# Mutating a nanobody against prefoldin subunit 2

A phenylalanine on a beta strand, near a helix bearing both acidic and hydrophobic side chains, marks this site on prefoldin subunit 2 from Ditrysia. All structures and binding effects described here are computed, and none has been tested experimentally.

Target: MSQKASTKNPKAKTSEEIFTGFQALRGEQRQLANKISELEMDLNEHKIVIETLRGVDKTRKCFRMVGGVLVERTVAEVLPELESNCEQLPKALKALEEQLSKKGREINEYIECHDIRLQRVDQPPAEAAPEQPSKSNVLVASG

Starting nanobody: DVQLQASGGGSVQAGGSLRLSCVASQNISSNGGLGWYRQVPGSQRERVALIALGIILYAGSVEGRFTISRDNAKNSIYLQMNNLKPEDSAVYYCRAYLSGSYWGQGTQVTVSS

The two are predicted to dock like this:
């Protein structure tokens, strides 16, 4: 019974293909959100360290870990590099946030195009509440 | 939120050594910055050591005597304090720089002359 030539439809997608495509889009969304979170932490760390180093004499010694080896540097040598990174990080974040927004619209269009039911009808009516993907801990739990 | 637990304080005579530990309740990203601060009653908290972004910075008063290190597998940072002086007596706090700034509870270090 099951062998079928009917599994090949150049135009129509099976329910399994539609669900797999949806999960791929959600996976990409999670990856973007994770990257944004990483860069936000990186930016915050830069801001704190830059403020710290600006309050220290620029000839003060500090040590840079390079490939597992501590190299002695000065604040004057390190600070400009950190300031440059700090200027670039918001640009990278903005680009990723735009990609995340675009992915969200793509997911919504995918839902409408394939009549995907993601509400209580398709999910167990658990008290885990229908959480917003962008706000929920779903991304954290999958890690 | 991340909780930080500092330990290893105690009393020691001048010239002695102590090793402070700070354990995070959650995995600290390798990009997360960590530091040790100290405070004497009536004074502002002062930075003793910082490890962040592959950079280590010590306060001038402790350079050469204190060493900060981290062990990401144990979610911990350490402060090895050698050749302790009475002026090193303080409450020592660890700090994590993640999406915000988090502080541990302090551990008392007392150095007698």
């Amino acid at each position: 019974m099951s062998q079928k030539a009917s599994t090949k439809n150049p135009k129509a997608k099976t329910s399994e293909e539609i669900f797999t495509g949806f999960q791929a889009l959600r996976g990409e969304q999670r990856q973007l959100a994770n990257k944004i979170s990483e860069l936000e932490m990186d930016l915050n760390e830069h801001k704190i360290v830059i403020e710290t180093l600006r309050g220290v004499d620029k000839t003060r010694k500090c040590f840079r870990m390079v490939g597992g080896v501590l190299v002695e540097r000065t604040v004057a040598e390190v600070l400009p590099e950190l300031e440059s990174n700090c200027e670039q990080l918001p640009k990278a974040l903005k680009a990723l946030e735009e990609q995340l927004s675009k992915k969200g619209r793509e997911i919504n269009e995918y839902i409408e195009c394939h009549d995907i039911r993601l509400q209580r009808v398709d999910q167990p009516p658990a008290e885990a509440a229908p959480e917003q993907p962008s706000k929920s801990n779903v991304l954290v739990a999958s890690g | 939120d991340v909780q930080l637990q500092a330990s290893g304080g105690g009393s020691v005579q001048a010239g002695g050594s102590l090793r402070l530990s700070c354990v995070a309740s959650q995995n600290i990203s390798s990009n997360g910055g960590l530091g040790w601060y100290r405070q004497v009653p009536g004074s502002q908290r002062e930075r003793v050591a910082l490890i962040a972004l592959g950079i280590i910075l010590y306060a001038g008063s402790v350079e050469g005597r204190f060493t900060i290190s981290r062990d990401n597998a144990k979610n911990s940072i350490y402060l090895q304090m050698n050749n302790l002086k009475p002026e090193d007596s303080a409450v020592y706090y660890c700090r994590a720089y993640l999406s915000g700034s988090y502080w541990g509870q302090g551990t008392q270090v007392t150095v007698s002359s």

Numbering is sequential along each chain, without an antibody scheme. Mutations are always in the binder, and each step is compared with the current lead, the best design so far.

## Step 1: Gly33Pro/Leu53Ile/Gly100Arg

Problem: Gly33 in CDR1 grazes target Glu45, Leu53 in CDR2 contacts target Glu45, His46 and Val49, and Gly100 in CDR3 has no lasting partner. What does mutating all three do?

Solution: Predicted binding is improved, and this becomes the current lead. Pro33 covers target Glu45, Ile48 and Val49, while Ile53 trades target Glu45 for Leu82. Binder Ser29 gains a hydrogen bond to Glu45, and Arg100 stays unengaged. Broader hydrophobic contact may explain the gain, though no mutation is isolated.

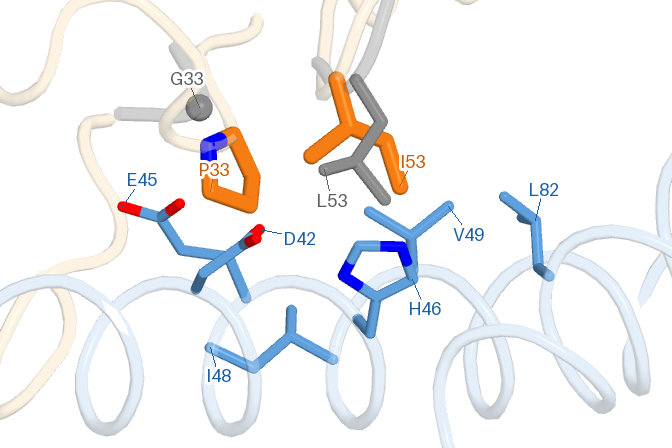
Leu53Ile and Gly33Pro, old side chains gray and new orange, with target Glu45, His46, Ile48, Val49 and Leu82 in blue. Here and below, any dashes link polar atoms that lie close in one sampled model; a bond that most other predictions lack is treated as absent in the text.

## Step 2: Tyr97Met

Problem: Tyr97 in CDR3 rests on target Ile48. How does methionine compare?

Solution: Predicted binding is essentially unchanged, so the lead keeps tyrosine. Met97 also meets Ile48, suggesting that this contact needs no ring.

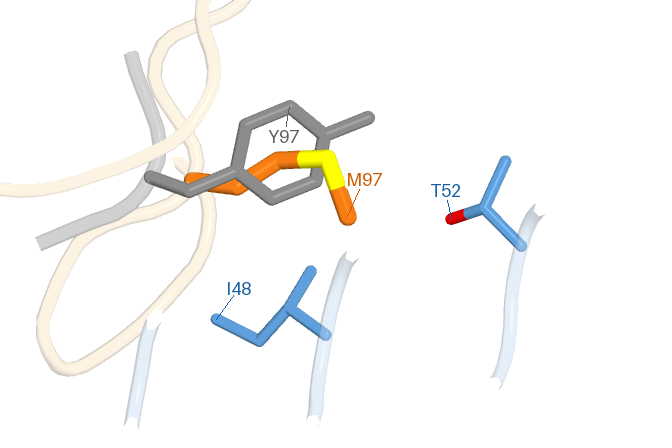
Tyr97Met beside target Ile48 and Thr52.

## Step 3: Asn31Asp/Pro33Val/Leu50Arg

Problem: In CDR1, Asn31 skims target Glu45 and Pro33 lies against that same helix. Leu50 in CDR2 brushes target Thr52. What follows from these replacements?

Solution: Predicted binding is sharply reduced, and no reliable complex emerges. New charges near a partly hydrophobic surface, or the loss of proline's rigidity, could be responsible.

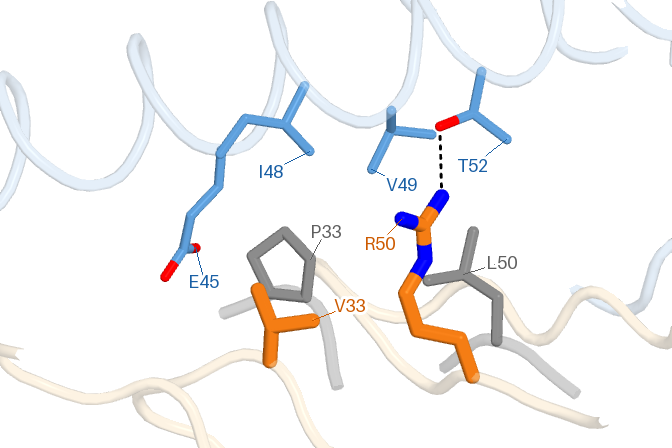
Pro33Val and Leu50Arg with target Glu45, Ile48, Val49 and Thr52.

## Step 4: Tyr58Arg

Problem: Tyr58 in CDR2 leans on target Phe63 and makes a backbone hydrogen bond to target Arg60. How does arginine fare?

Solution: It reduces predicted binding. Arg58 still reaches Phe63, but the hydrogen bond disappears. A positive charge may be unwelcome near target Arg60 and Lys61.

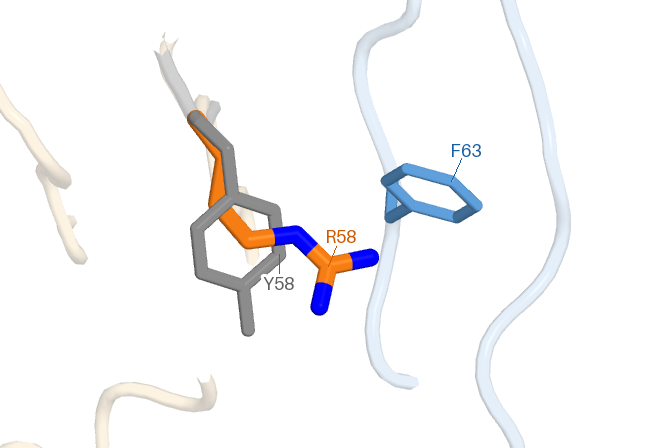
Tyr58Arg beside target Phe63.

## Step 5: Ile55Leu/Ile56Leu/Tyr58Asp

Problem: In CDR2, Ile55 sits among target Cys62, Arg64, Val78 and Leu82. Ile56 touches target Leu70 and pairs backbones with target Phe63, which Tyr58 also contacts. What if all three change?

Solution: Predicted binding is greatly reduced, with no dependable placement of the binder. Removing the ring beside Phe63 is one possible cause, but the effects cannot be separated.

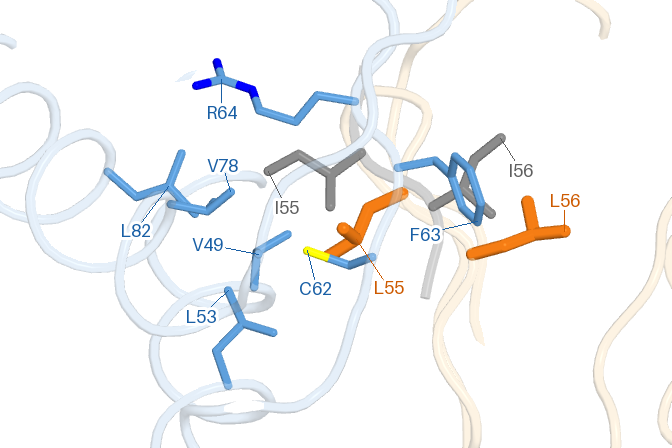
Ile55Leu and Ile56Leu with target Cys62, Phe63, Arg64, Val78 and Leu82.

## Step 6: Leu57Thr

Problem: Leu57 in CDR2 touches target Cys62. What does a smaller, more polar residue do?

Solution: This single mutation strongly reduces predicted binding and leaves the docking uncertain. Leucine probably buries nonpolar surface that threonine cannot cover.

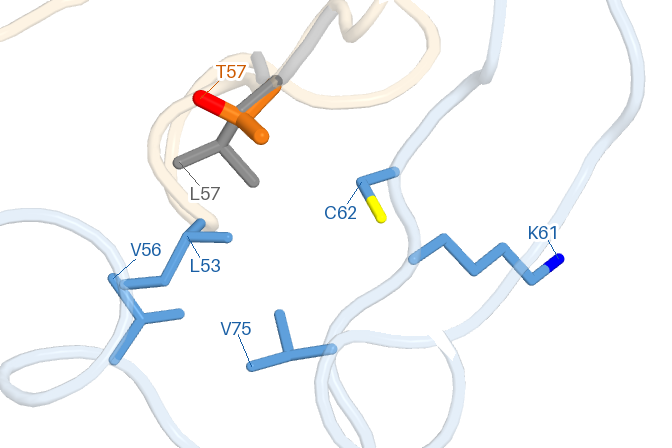
Leu57Thr among target Leu53, Val56, Cys62 and Val75.

## Step 7: Ile56Phe/Tyr97Leu

Problem: Ile56 contacts target Leu70 and the Phe63 backbone, while Tyr97 meets target Ile48. What comes of adding one ring and removing another?

Solution: Predicted binding is reduced. Phe56 adds side-chain contacts with target Phe63 and Met65, and Leu97 retains Ile48, but binder Leu57 loses target Cys62. The bulkier residue may displace its neighbor, although Leu97 could also contribute.

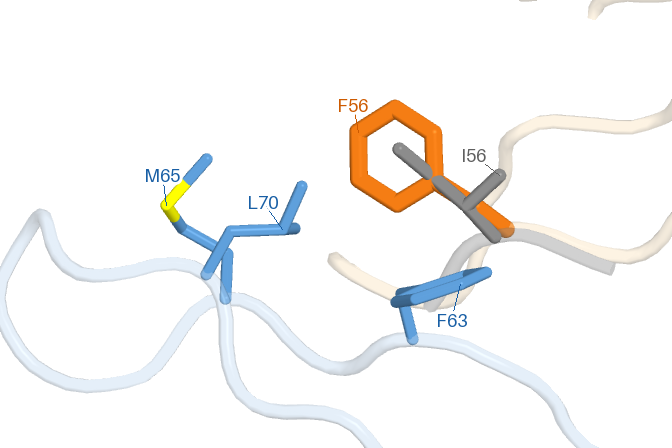
Ile56Phe with target Phe63, Met65 and Leu70.

## Step 8: Ser29Tyr/Gly32Ala/Gly54Ser

Problem: In CDR1, Ser29 hydrogen-bonds to target Glu45 and Gly32 grazes it. Gly54 in CDR2 pairs backbones with target Met65. How do larger residues behave?

Solution: Together they reduce predicted binding. Tyr29 loses the hydrogen bond, Ala32 remains marginal, and Ser54 keeps its pairing while pressing against Met65. Binder Ala52 and Ile53 gain contacts with Glu45, apparently too little to offset the lost bond or possible crowding.

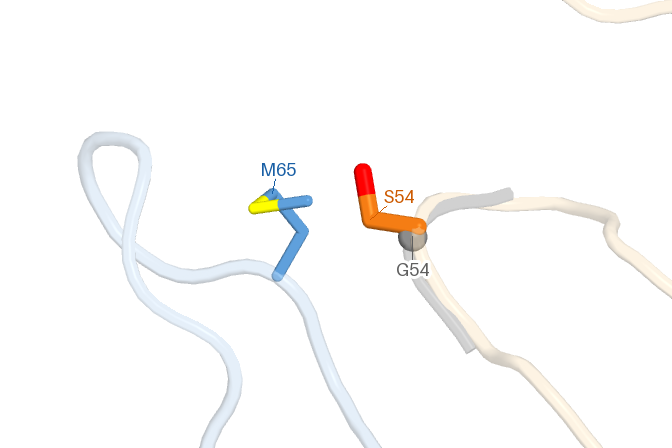
Gly54Ser beside target Met65.

## Step 9: Ala52Gly

Problem: Ala52 in CDR2 only just reaches target Val49. What happens without its methyl group?

Solution: Predicted binding improves, and Gly52 joins the current lead. Binder Arg47, in the framework, now meets target Thr52. Ile53 regains contact and a backbone hydrogen bond with target Glu45, while Ser29 loses its bond. Glycine itself touches little, so it may let its neighbors settle closer.

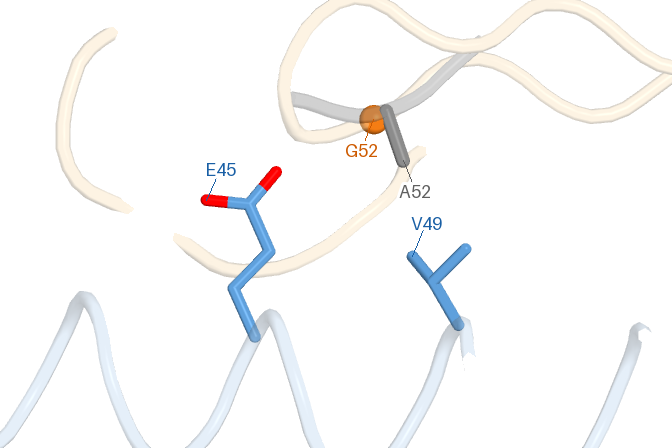
Ala52Gly near target Glu45 and Val49.

## Step 10: Gly32Ala/Tyr97Met

Problem: Gly32 lightly touches target Glu45, and Tyr97 lies on target Ile48. How do these two mutations combine?

Solution: The pair improves predicted binding, and both are carried forward. Their own contacts stay similar, while Ser29 replaces Ile53 as a hydrogen-bond partner of Glu45. Alanine might steady CDR1, but the contacts offer no clear explanation.

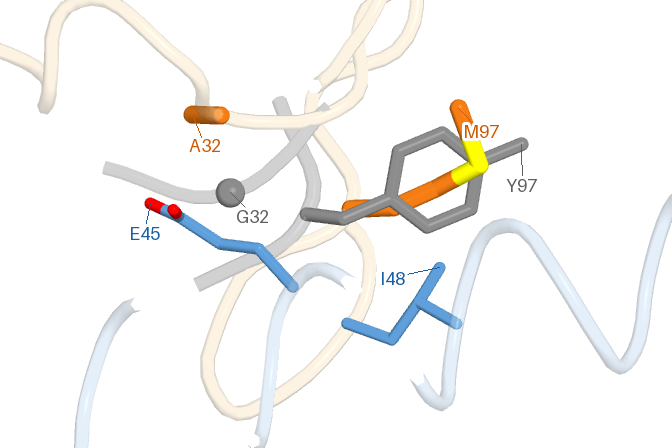
Tyr97Met and Gly32Ala with target Glu45 and Ile48.

## Step 11: Pro33Leu/Gly52Lys/Ile53Val

Problem: Pro33 and Ile53 both lie against target Glu45 and Val49, and Gly52 skims Val49. What does reshaping this cluster do?

Solution: Predicted binding is severely reduced, and modeling finds no convincing arrangement. Since glycine outperforms alanine at position 52, lysine may be too large, though either other mutation could matter.

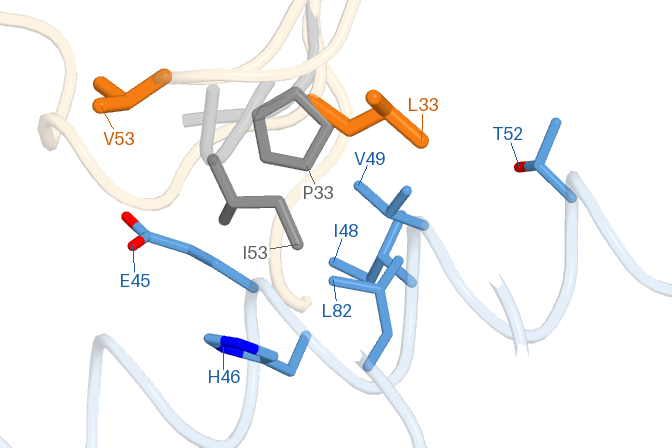
Ile53Val and Pro33Leu, overlaid on the current lead's pose, with target Glu45, His46, Ile48, Val49 and Leu82.

## Step 12: Gly54Ser/Tyr58Phe

Problem: Gly54 bonds to the backbone of target Met65, and Tyr58 contacts target Phe63. What is the effect of serine and phenylalanine?

Solution: The result is reduced predicted binding. Both interactions persist, Ser54 adds contact with Met65, and Phe58 makes a backbone hydrogen bond to target Arg60. These contacts do not explain the loss, but both Ser54 variants fall behind, hinting that glycine's geometry matters.

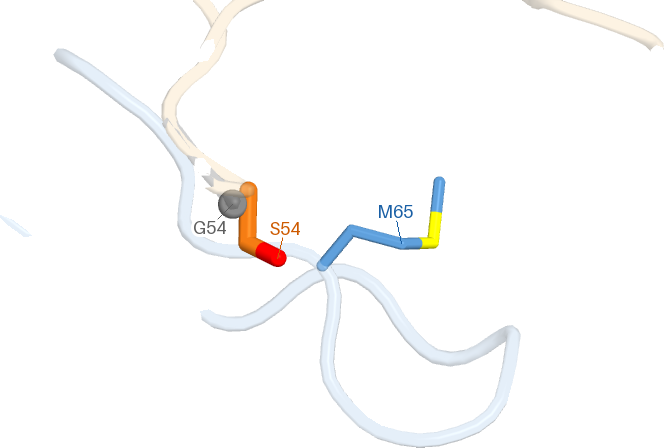
Gly54Ser next to target Met65.

## Step 13: Pro33Gly/Gly54Gln

Problem: Pro33 covers target Glu45, Ile48 and Val49, and Gly54 pairs with target Met65. What if one shrinks and the other grows?

Solution: Predicted binding is heavily reduced, with no trustworthy bound structure. The starting design docks with Gly33, which casts suspicion on Gln54, although losing proline may add to the cost.

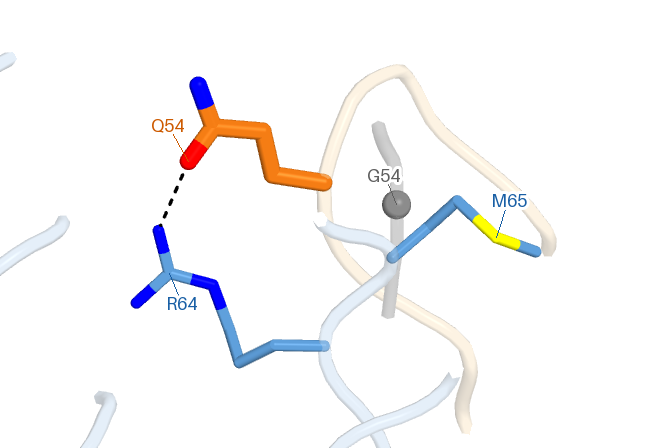
Gly54Gln with target Arg64 and Met65.

## Step 14: Ile56Val

Problem: Ile56 lies against target Phe63 and Leu70. What does trimming one carbon do?

Solution: Predicted binding stays about level, and the lead retains isoleucine. Val56 preserves both contacts and the backbone bond to Phe63, plausibly because both beta-branched residues suit a strand.

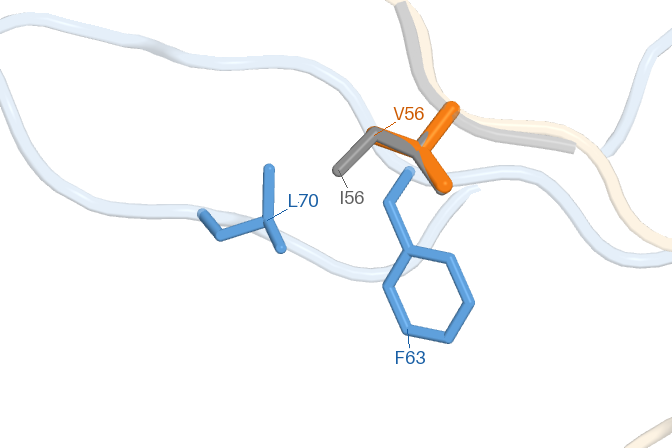
Ile56Val with target Phe63 and Leu70.

## Step 15: Ile55Leu

Problem: Ile55 now nestles among target Val49, Arg64, Val78 and Leu82. How does its isomer compare?

Solution: Predicted binding is about the same, so Ile55 stays. Leu55 exchanges target Val49 and Leu82 for target Leu53 and Cys62, suggesting that the pocket accepts either shape at this size.

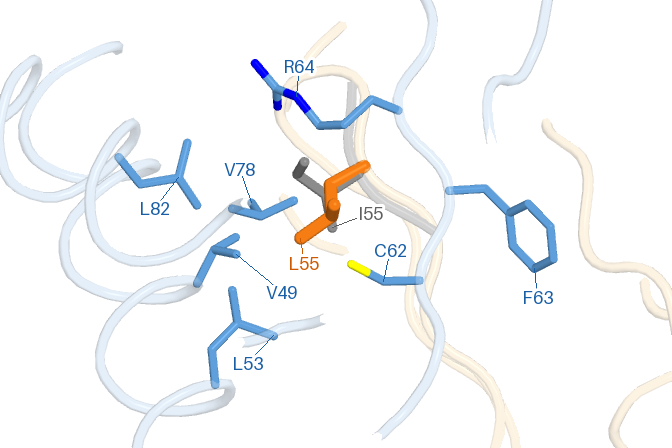
Ile55Leu among target Val49, Leu53, Cys62, Arg64, Val78 and Leu82.

## Step 16: Ser29Tyr/Gly54Glu

Problem: Ser29 hydrogen-bonds to target Glu45, and Gly54 to the backbone of target Met65. What do tyrosine and glutamate bring?

Solution: They greatly reduce predicted binding. Glu54 keeps the backbone bond, but Tyr29 disengages. Despite some new contacts elsewhere, Ile53 loses target Leu82 and Ile56 loses its side-chain contact with target Phe63. A side chain at position 54 may shift CDR2.

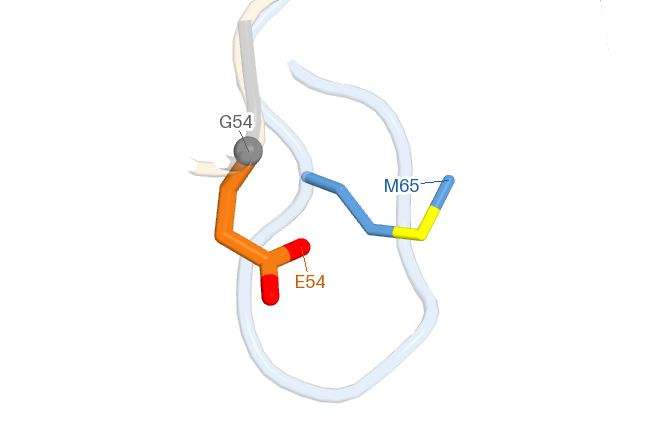
Gly54Glu beside target Met65.

## Step 17: Asn31Ser/Ile55Phe/Met97Tyr

Problem: Asn31 brushes target Glu45, Ile55 occupies the pocket by target Val78, and Met97 meets target Ile48. How does this combination fare?

Solution: Predicted binding is much reduced. Ser31 takes over the Glu45 hydrogen bond from Ser29, and Tyr97 retains Ile48. Phe55 gains target Leu53 and Cys62 but loses Arg64 and Leu82. Earlier leads tolerate Tyr97, so an oversized ring at position 55 is a plausible but unproven cause.

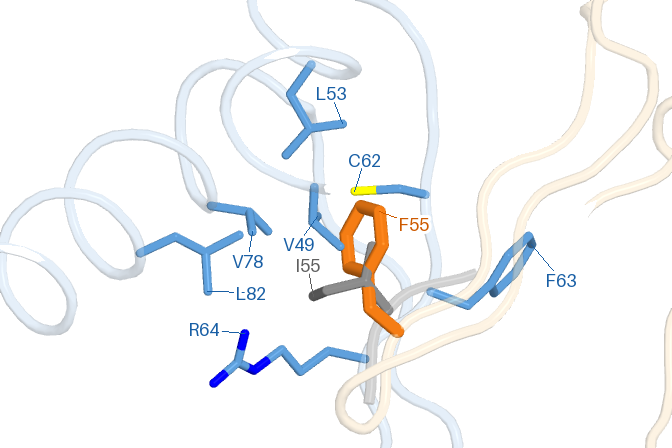
Ile55Phe among target Val49, Leu53, Cys62, Arg64, Val78 and Leu82.

## What this target wants

The best design comes from step 10. It carries Gly32Ala/Gly33Pro/Ala52Gly/Leu53Ile/Tyr97Met/Gly100Arg, with a confidently modeled interface and greatly improved predicted binding over the start.

Final nanobody: DVQLQASGGGSVQAGGSLRLSCVASQNISSNAPLGWYRQVPGSQRERVALIGIGIILYAGSVEGRFTISRDNAKNSIYLQMNNLKPEDSAVYYCRAMLSRSYWGQGTQVTVSS

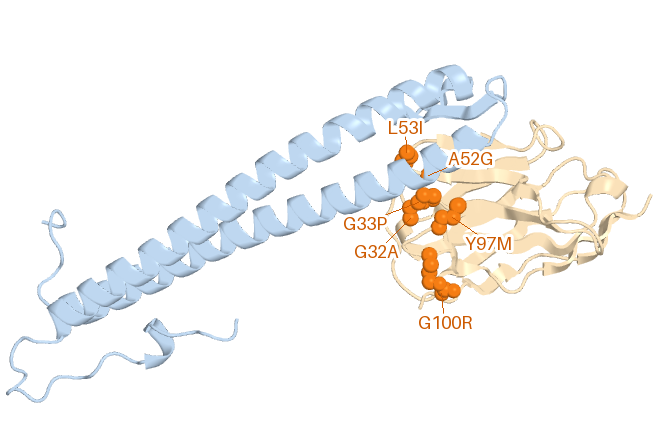
The final complex, with the target pale blue, the binder pale orange and mutated side chains as orange spheres.

The predictions favor a CDR2 that pairs with the target strand, joining binder Gly54 to target Met65 and binder Ile56 to target Phe63. Position 55 accepts isoleucine or leucine, and position 56 isoleucine or valine. Hydrophobic Leu57 and aromatic Tyr58 are worth keeping, and framework Glu63 adds a salt bridge to target Lys61.

Against the target helix, the favored design places nonpolar Pro33, Ile53 and Met97, keeps position 52 minimal, and offers target Glu45 a hydrogen bond from Ser29.

The predictions disfavor threonine at binder position 57 and charge at 58. Rings at 55 or 56 and replacements for Gly54 also look risky, although these appear only in combinations. Overall, modeled binding seems to depend more on side chains that fit than on added contacts.